# Side-chain changes in a minibinder against a Rhizobium cremeum DUF3572 protein

An arginine projects from a helix of the target, a DUF3572 domain-containing protein from Rhizobium cremeum, and pairs with two aspartates of the starting 91-residue minibinder. Nearby lie a hydrophobic patch and two adjacent glutamates. All structures and binding effects here come from computation, with nothing measured at the bench.

Target: MKNSNIGVPAEETAVSVLTWLAGEPDMFGRFLALSGTRPDQLRQSIKDPAFLAGMLDFLMAHEPTLLAFCEATGTAPEDVVRASQHYTGPTLGSGEY

Starting binder: SEEIDIFLDVIDYIQRFIDRRKKEAEEEEKKKKGKKAKEKLHLSKMFRIVLRQGIEKLSIIIRLAKEEGDEELVKEAEEIKKEFEEALKEA

Predicted starting complex, target first:
Amino acid sequence: MKNSNIGVPAEETAVSVLTWLAGEPDMFGRFLALSGTRPDQLRQSIKDPAFLAGMLDFLMAHEPTLLAFCEATGTAPEDVVRASQHYTGPTLGSGEY
Amino acid sequence: SEEIDIFLDVIDYIQRFIDRRKKEAEEEEKKKKGKKAKEKLHLSKMFRIVLRQGIEKLSIIIRLAKEEGDEELVKEAEEIKKEFEEALKEA
């Protein structure tokens, strides 16, 4: 099935979040520090799905930040949640201890 | 500056992302041999948002590069901005 479409394009959403965060220097700096990423490593890190997954988790961990992103870009919060689920996989929702 | 470098890394990723989507569309065209194959690049709502965000960041890069007198960066950023604008129009 082309499926798909109810599926939000997860990579597009992650790229939109990255682009928005890059324009928020204090917040982006905090994310990079938490992820252990130096700015000169960004070009390689962006290609790593684990980096993008951590970025989506960073955004979702703080609801005012998530809502600021959604308002700035016209994105529905549900679309960010779906993108995060894509990167972390369905098994994460199974209730780990 | 470090801000410009960060934006350029993100813009480079967006350019590669656009190229991947174009390549995917060409491969789908080959699989649809019996049909009019000229389908446009599929643009989801989110992909359009990405292109507009990129254009906005490129406008910032251009302004900052002009303030620094970096004419080569201005030219390069303007070419990329035009590429993104054309991708939006092809939708």

Each step changes three binder residues and is compared with the template, the best design up to that point. Residues are the binder's unless marked as the target's.

## Step 1: E2D, K36E, V50T

E2 in helix 1 rests on target P39, K36 lies in a loop without steady contact, and V50 in helix 2 packs against target E12, V15 and S16. The calculation strongly disfavors the changes. The shorter D2 loses its contact. T50 hydrogen-bonds to target S16 while Q53 loses its bonds there, possibly a poor exchange.

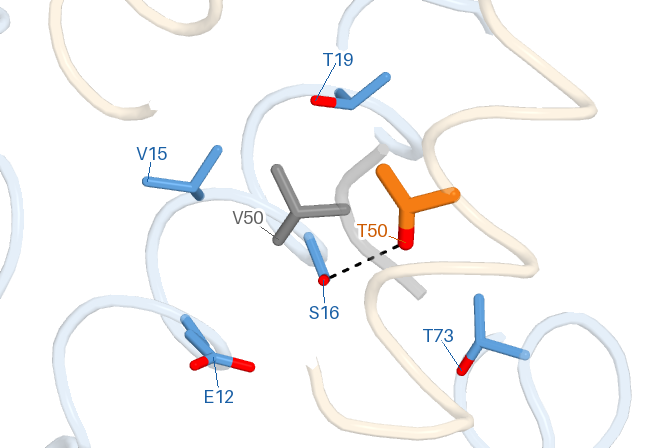
V50T near target E12, V15, S16 and T19, with the old side chain gray, the new one orange and target residues blue. In every panel, a dashed line is a polar contact in that particular model; the text counts only contacts that most of the models share.

## Step 2: I6F, R20K, R21Q

I6 touches target F28, while R20 and R21 form salt bridges with target E11 and E12, respectively. This set is predicted to be highly damaging. No reliable binding geometry emerges, so contacts cannot explain the result.

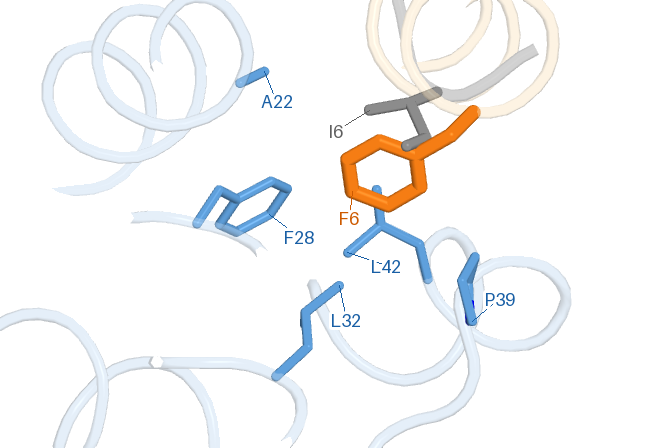
I6F beside target A22, F28, L32, P39 and L42.

## Step 3: D9I, M46H, Q53Y

D9 pairs with target R43, M46 lies against target E12, T13 and T75, and Q53 hydrogen-bonds to target S16. Affinity is expected to fall sharply. I9 keeps only packing contacts, while H46 and Y53 meet different target residues, V8 and W20. The rings may fit poorly enough to displace helix 2.

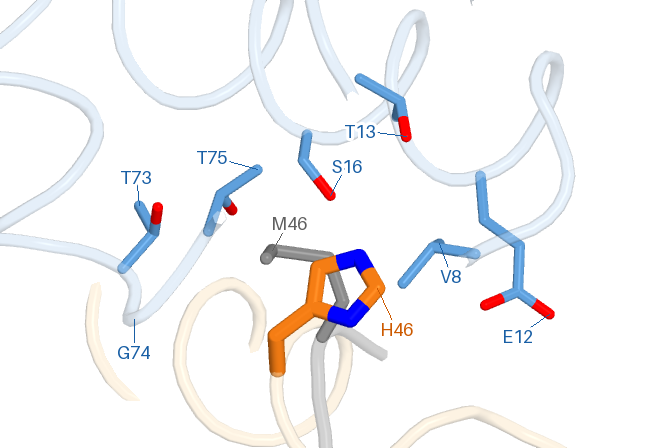
M46H near target V8, E12, T13 and T75, with the old binder superimposed on the new pose.

## Step 4: D12E, A37L, V50T

D12 forms a salt bridge with target R43, loop residue A37 has no steady partner, and V50 sits on target E12, V15 and S16. The combination is heavily disfavored by the calculation. The salt bridge survives, but T50 again bonds to target S16 as Q53 lets go. Y13 also loses its hydrogen bond to target E11, and either loss could contribute.

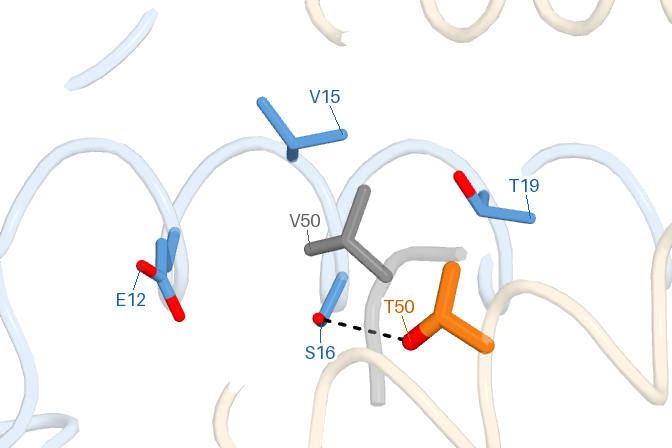
V50T beside target E12, V15, S16 and T19.

## Step 5: D9A, M46R, V50T

D9 contacts target L42 and R43, M46 covers target E12, T13 and T75, and V50 adjoins target V15. These changes are expected to enhance affinity, and the design becomes the template. A9 keeps its packing without the salt bridge, R46 pairs with target E12, and T50 rests on target T19. Placing a positive charge beside the glutamate plausibly helps, although no change is tested alone. V50T also appears in two disfavored designs, so its own value is unclear.

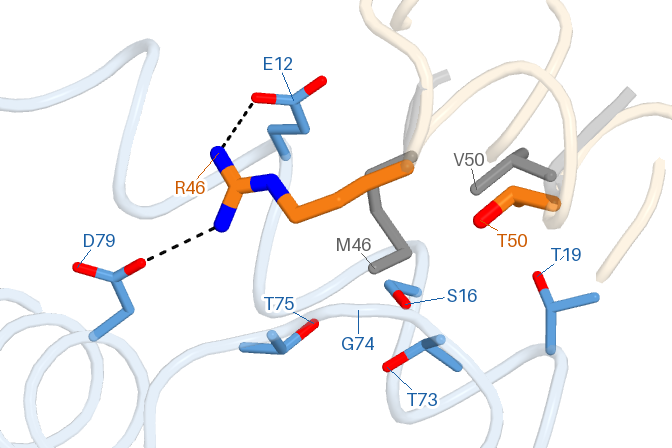
M46R and V50T near target E12, S16, T19 and T75, with the old binder superimposed on the new pose.

## Step 6: L8F, R20Q, F47L

L8 grazes target R43, R20 pairs with target E11, and F47 packs against target E12 and V15. The calculation disfavors this set. F8 remains peripheral, neutral Q20 loses the salt bridge, and L47 hardly reaches the target. R21 regains a pairing with target E12, apparently too little compensation.

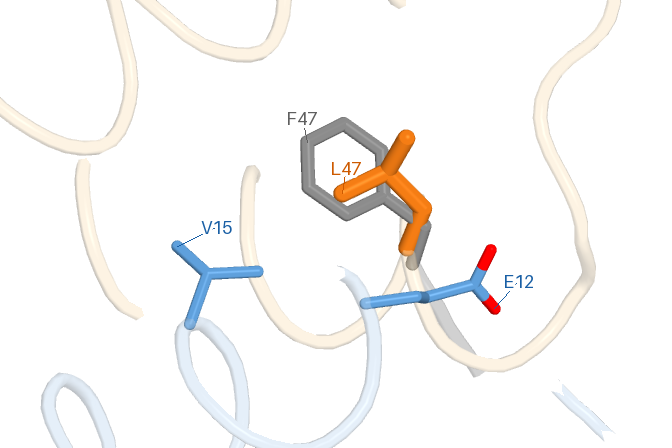
F47L beside target E12 and V15.

## Step 7: E3Q, Y13A, I49R

E3 has no steady contact, Y13 spreads across target E11, A14, V15, L18 and I46, and I49 touches target T73. The set is predicted to be advantageous and is carried forward as the template. Q3 stays free, A13 touches only target V15, and R49 hydrogen-bonds to the backbone of target A72. R16 gains a salt bridge with target E11, perhaps because removing the tyrosine ring opens a path.

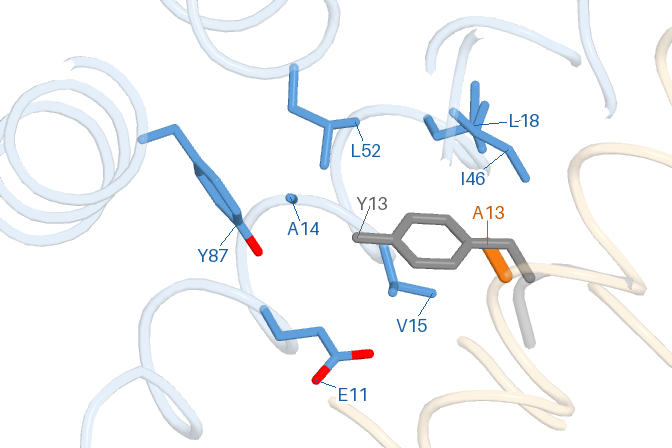
Y13A among target E11, A14, V15, L18 and I46.

## Step 8: K36E, I60R, I61A

Neither K36 nor the two helix 2 isoleucines contact the target steadily. The changes are expected to reduce affinity. Their replacements also make no contact, yet R16 loses its salt bridge with target E11. Removing two hydrophobic side chains might disturb the binder's own packing, but the cause is uncertain.

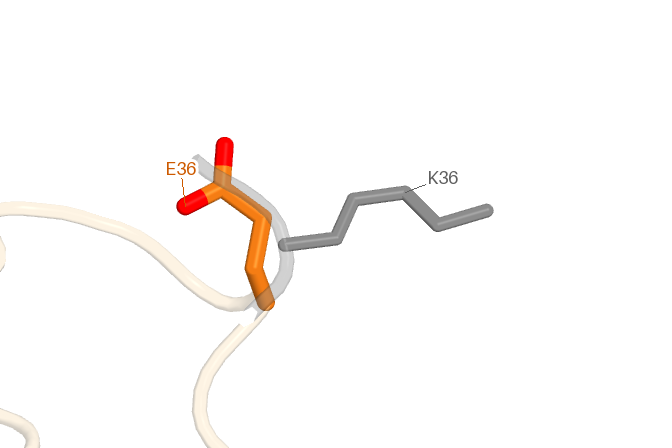
K36E, with no target residue close enough to draw.

## Step 9: I14A, K31E, K36E

I14 brushes target V15 and T19, and both lysines lie off the interface. A large loss of affinity is predicted. A14 stays marginal, while I6 leaves target P39 and R16 leaves target E11. The two charge reversals may suit this acidic site poorly, or I14 may support the binder's fold.

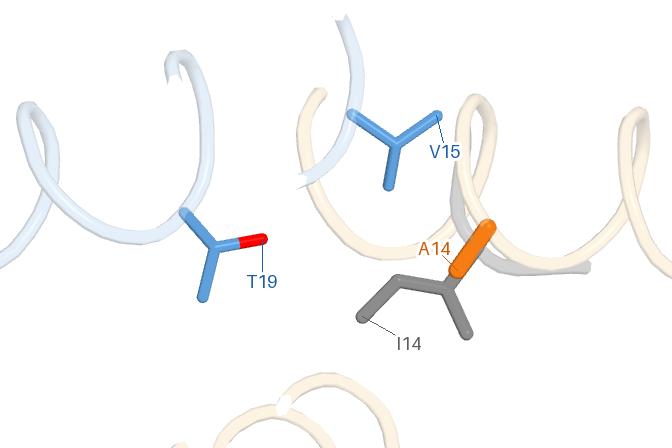
I14A near target V15 and T19.

## Step 10: A9L, R16W, R49P

A9 sits against target L42 and R43, R16 bonds to target E11 and the backbone of target I46, and R49 bonds to the backbone of target A72. The result is strongly disfavored by the calculation. L9 touches more of the target, but E2 and D5 lose target P39, suggesting that bulk shifts helix 1. W16 cannot form the salt bridge, and P49 loses contact and probably distorts helix 2.

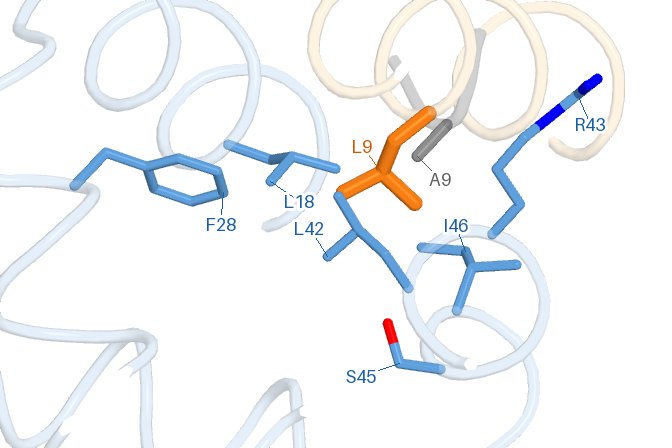
A9L among target L18, F28, L42, R43 and I46.

## Step 11: D5I, F7M, K36E

D5 lies on target P39 and D40, F7 covers target A22, and K36 has no partner. Together the changes are predicted to be very damaging. I5 retains only target P39, and M7 and E36 make no steady contact. Flexible methionine may be a poor substitute for a flat ring over the small target alanine.

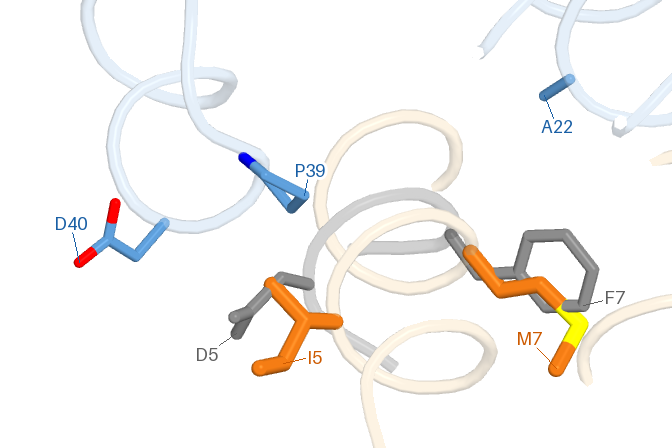
D5I and F7M near target A22, P39 and D40.

## Step 12: F7M, F17K, F47I

The three phenylalanines cover target A22 (F7), target V8, E11 and E12 (F17), and target E12 (F47). Replacing them is expected to reduce affinity greatly. M7 and I47 lose contact, and K17 lies against both glutamates without forming a salt bridge. Lost aromatic packing is a likely cause.

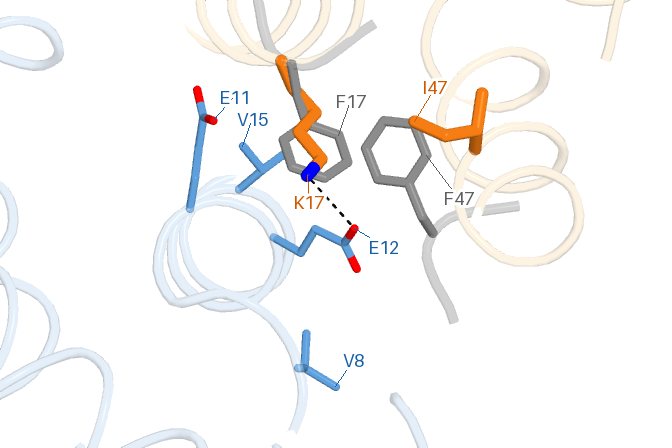
F17K and F47I near target V8, E11, E12 and V15.

## Step 13: L8E, F17Y, S44D

L8 packs against target R43, F17 spans target V8, E11 and E12, and loop residue S44 hydrogen-bonds to target E12. The calculation favors the template over this variant. E8 only skims the arginine, and Y17 loses target V8. D44 puts a negative charge beside target E12, which probably repels it.

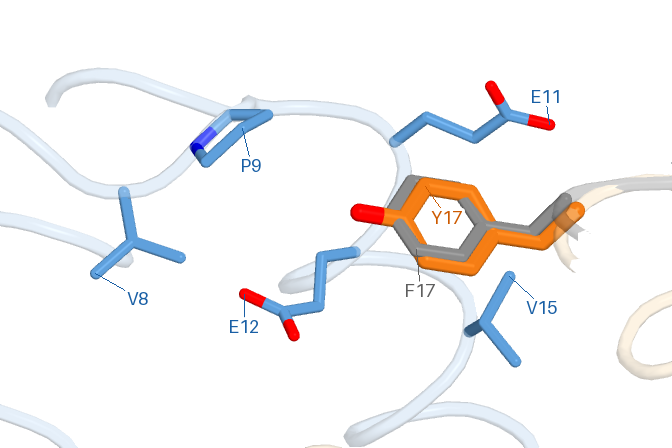
F17Y beside target V8, P9, E11, E12 and V15.

## Step 14: I6Y, F17N, E24A

I6 nestles among target A22, F28, P39 and L42, F17 reaches target V8 and both glutamates, and E24 grazes target S4, N5 and V8. Predicted affinity drops steeply. Y6 trades target A22 and L42 for P25 and L32, suggesting that a ring fits this patch poorly. N17 hydrogen-bonds to target E11 but covers less surface, and A24 makes no contact.

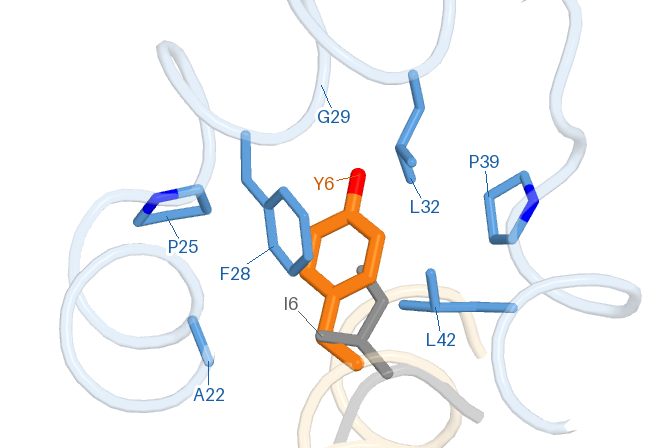
I6Y among target A22, P25, F28, L32, P39 and L42.

## Step 15: D5I, I14A, R21F

D5 touches target P39 and D40, while I14 is close to target V15 and T19, and R21 to target V8. The calculation disfavors this set by a wide margin. I5 again loses target D40, and A14 and F21 remain marginal. As in step 9, I6, A13 and R16 lose contacts, suggesting that helix 1 sits less well.

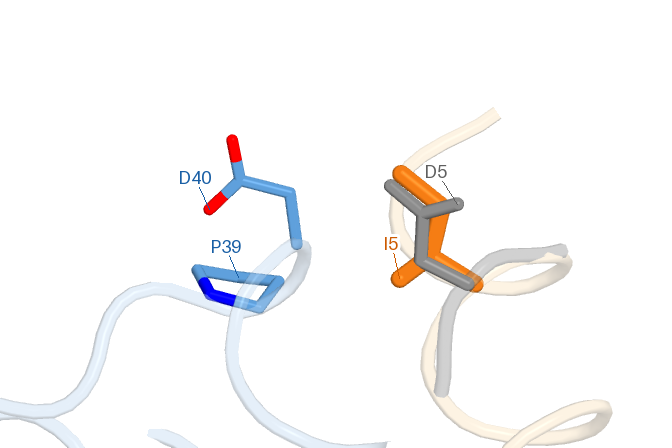
D5I beside target P39 and D40.

## Step 16: V10L, R16L, R46K

V10 packs against target L18 and T19, R16 pairs with target E11, and R46 pairs with target E12 while hydrogen-bonding to target T13 and T75. The changes are predicted to be severely damaging. L10 keeps the same partners, but L16 and K46 scarcely reach the target. Lysine preserves the charge, yet probably lacks the reach and multiple hydrogen-bonding directions of arginine's guanidinium group.

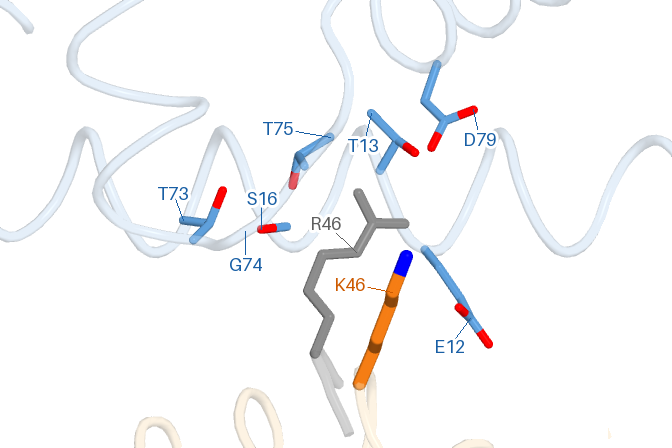
R46K near target E12, T13, G74 and T75.

## Step 17: E2H, E24F, R49Y

E2 rests on target P39, E24 skirts target S4, N5 and V8, and R49 bonds to the backbone of target A72. Lower affinity is expected from this set. H2 keeps its contact, F24 packs against target S4 and N5, and Y49 against target T73. The added packing apparently fails to offset the loss of R49's hydrogen bond and R16's salt bridge.

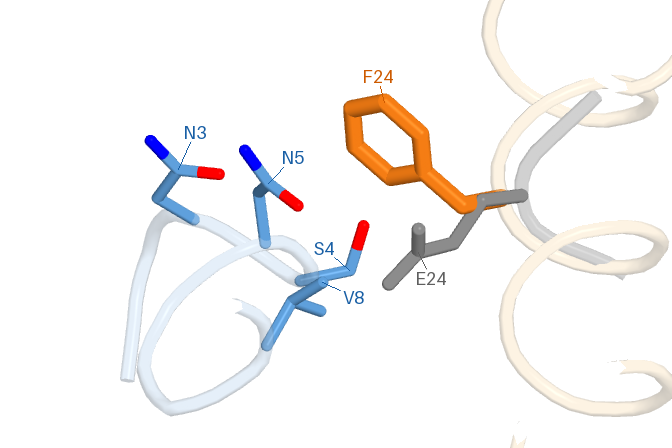
E24F beside target N3, S4, N5 and V8.

## The best design and what the target favors

The best design comes from step 7 and carries E3Q, D9A, Y13A, M46R, I49R and V50T. The calculation strongly favors it over the start and models its interface with confidence.

Final binder: SEQIDIFLAVIDAIQRFIDRRKKEAEEEEKKKKGKKAKEKLHLSKRFRRTLRQGIEKLSIIIRLAKEEGDEELVKEAEEIKKEFEEALKEA

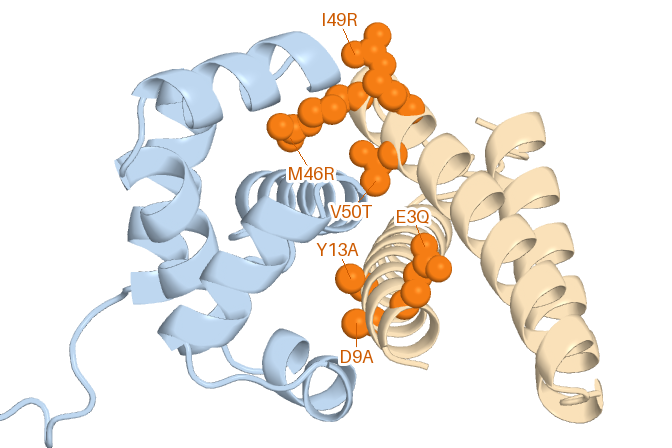
The final complex, with the target pale blue, the binder pale orange and side chains that differ from the start as orange spheres.

Because changes come in groups, preferences at single positions are inferences. On helix 1, the predictions favor a medium aliphatic residue at 6 against target F28, P39 and L42, valine at 10 against target L18 and T19, and small side chains at 9 and 13. Phenylalanines at 7, 17 and 47 supply broad packing surfaces, D5 lies against target P39 and D40, and D12 pairs with target R43.

Around the target's glutamates, the predictions favor arginine. R16 and R20 engage target E11, while R46, alongside S44, engages target E12. R49 adds a backbone hydrogen bond farther along helix 2.

They argue against rings at 6, bulk at 9, negative charge near target E12, proline within helix 2, and replacing the interface arginines, even with lysine. Trimming hydrophobic residues with little target contact, such as I14 and I61, also occurs only in disfavored designs.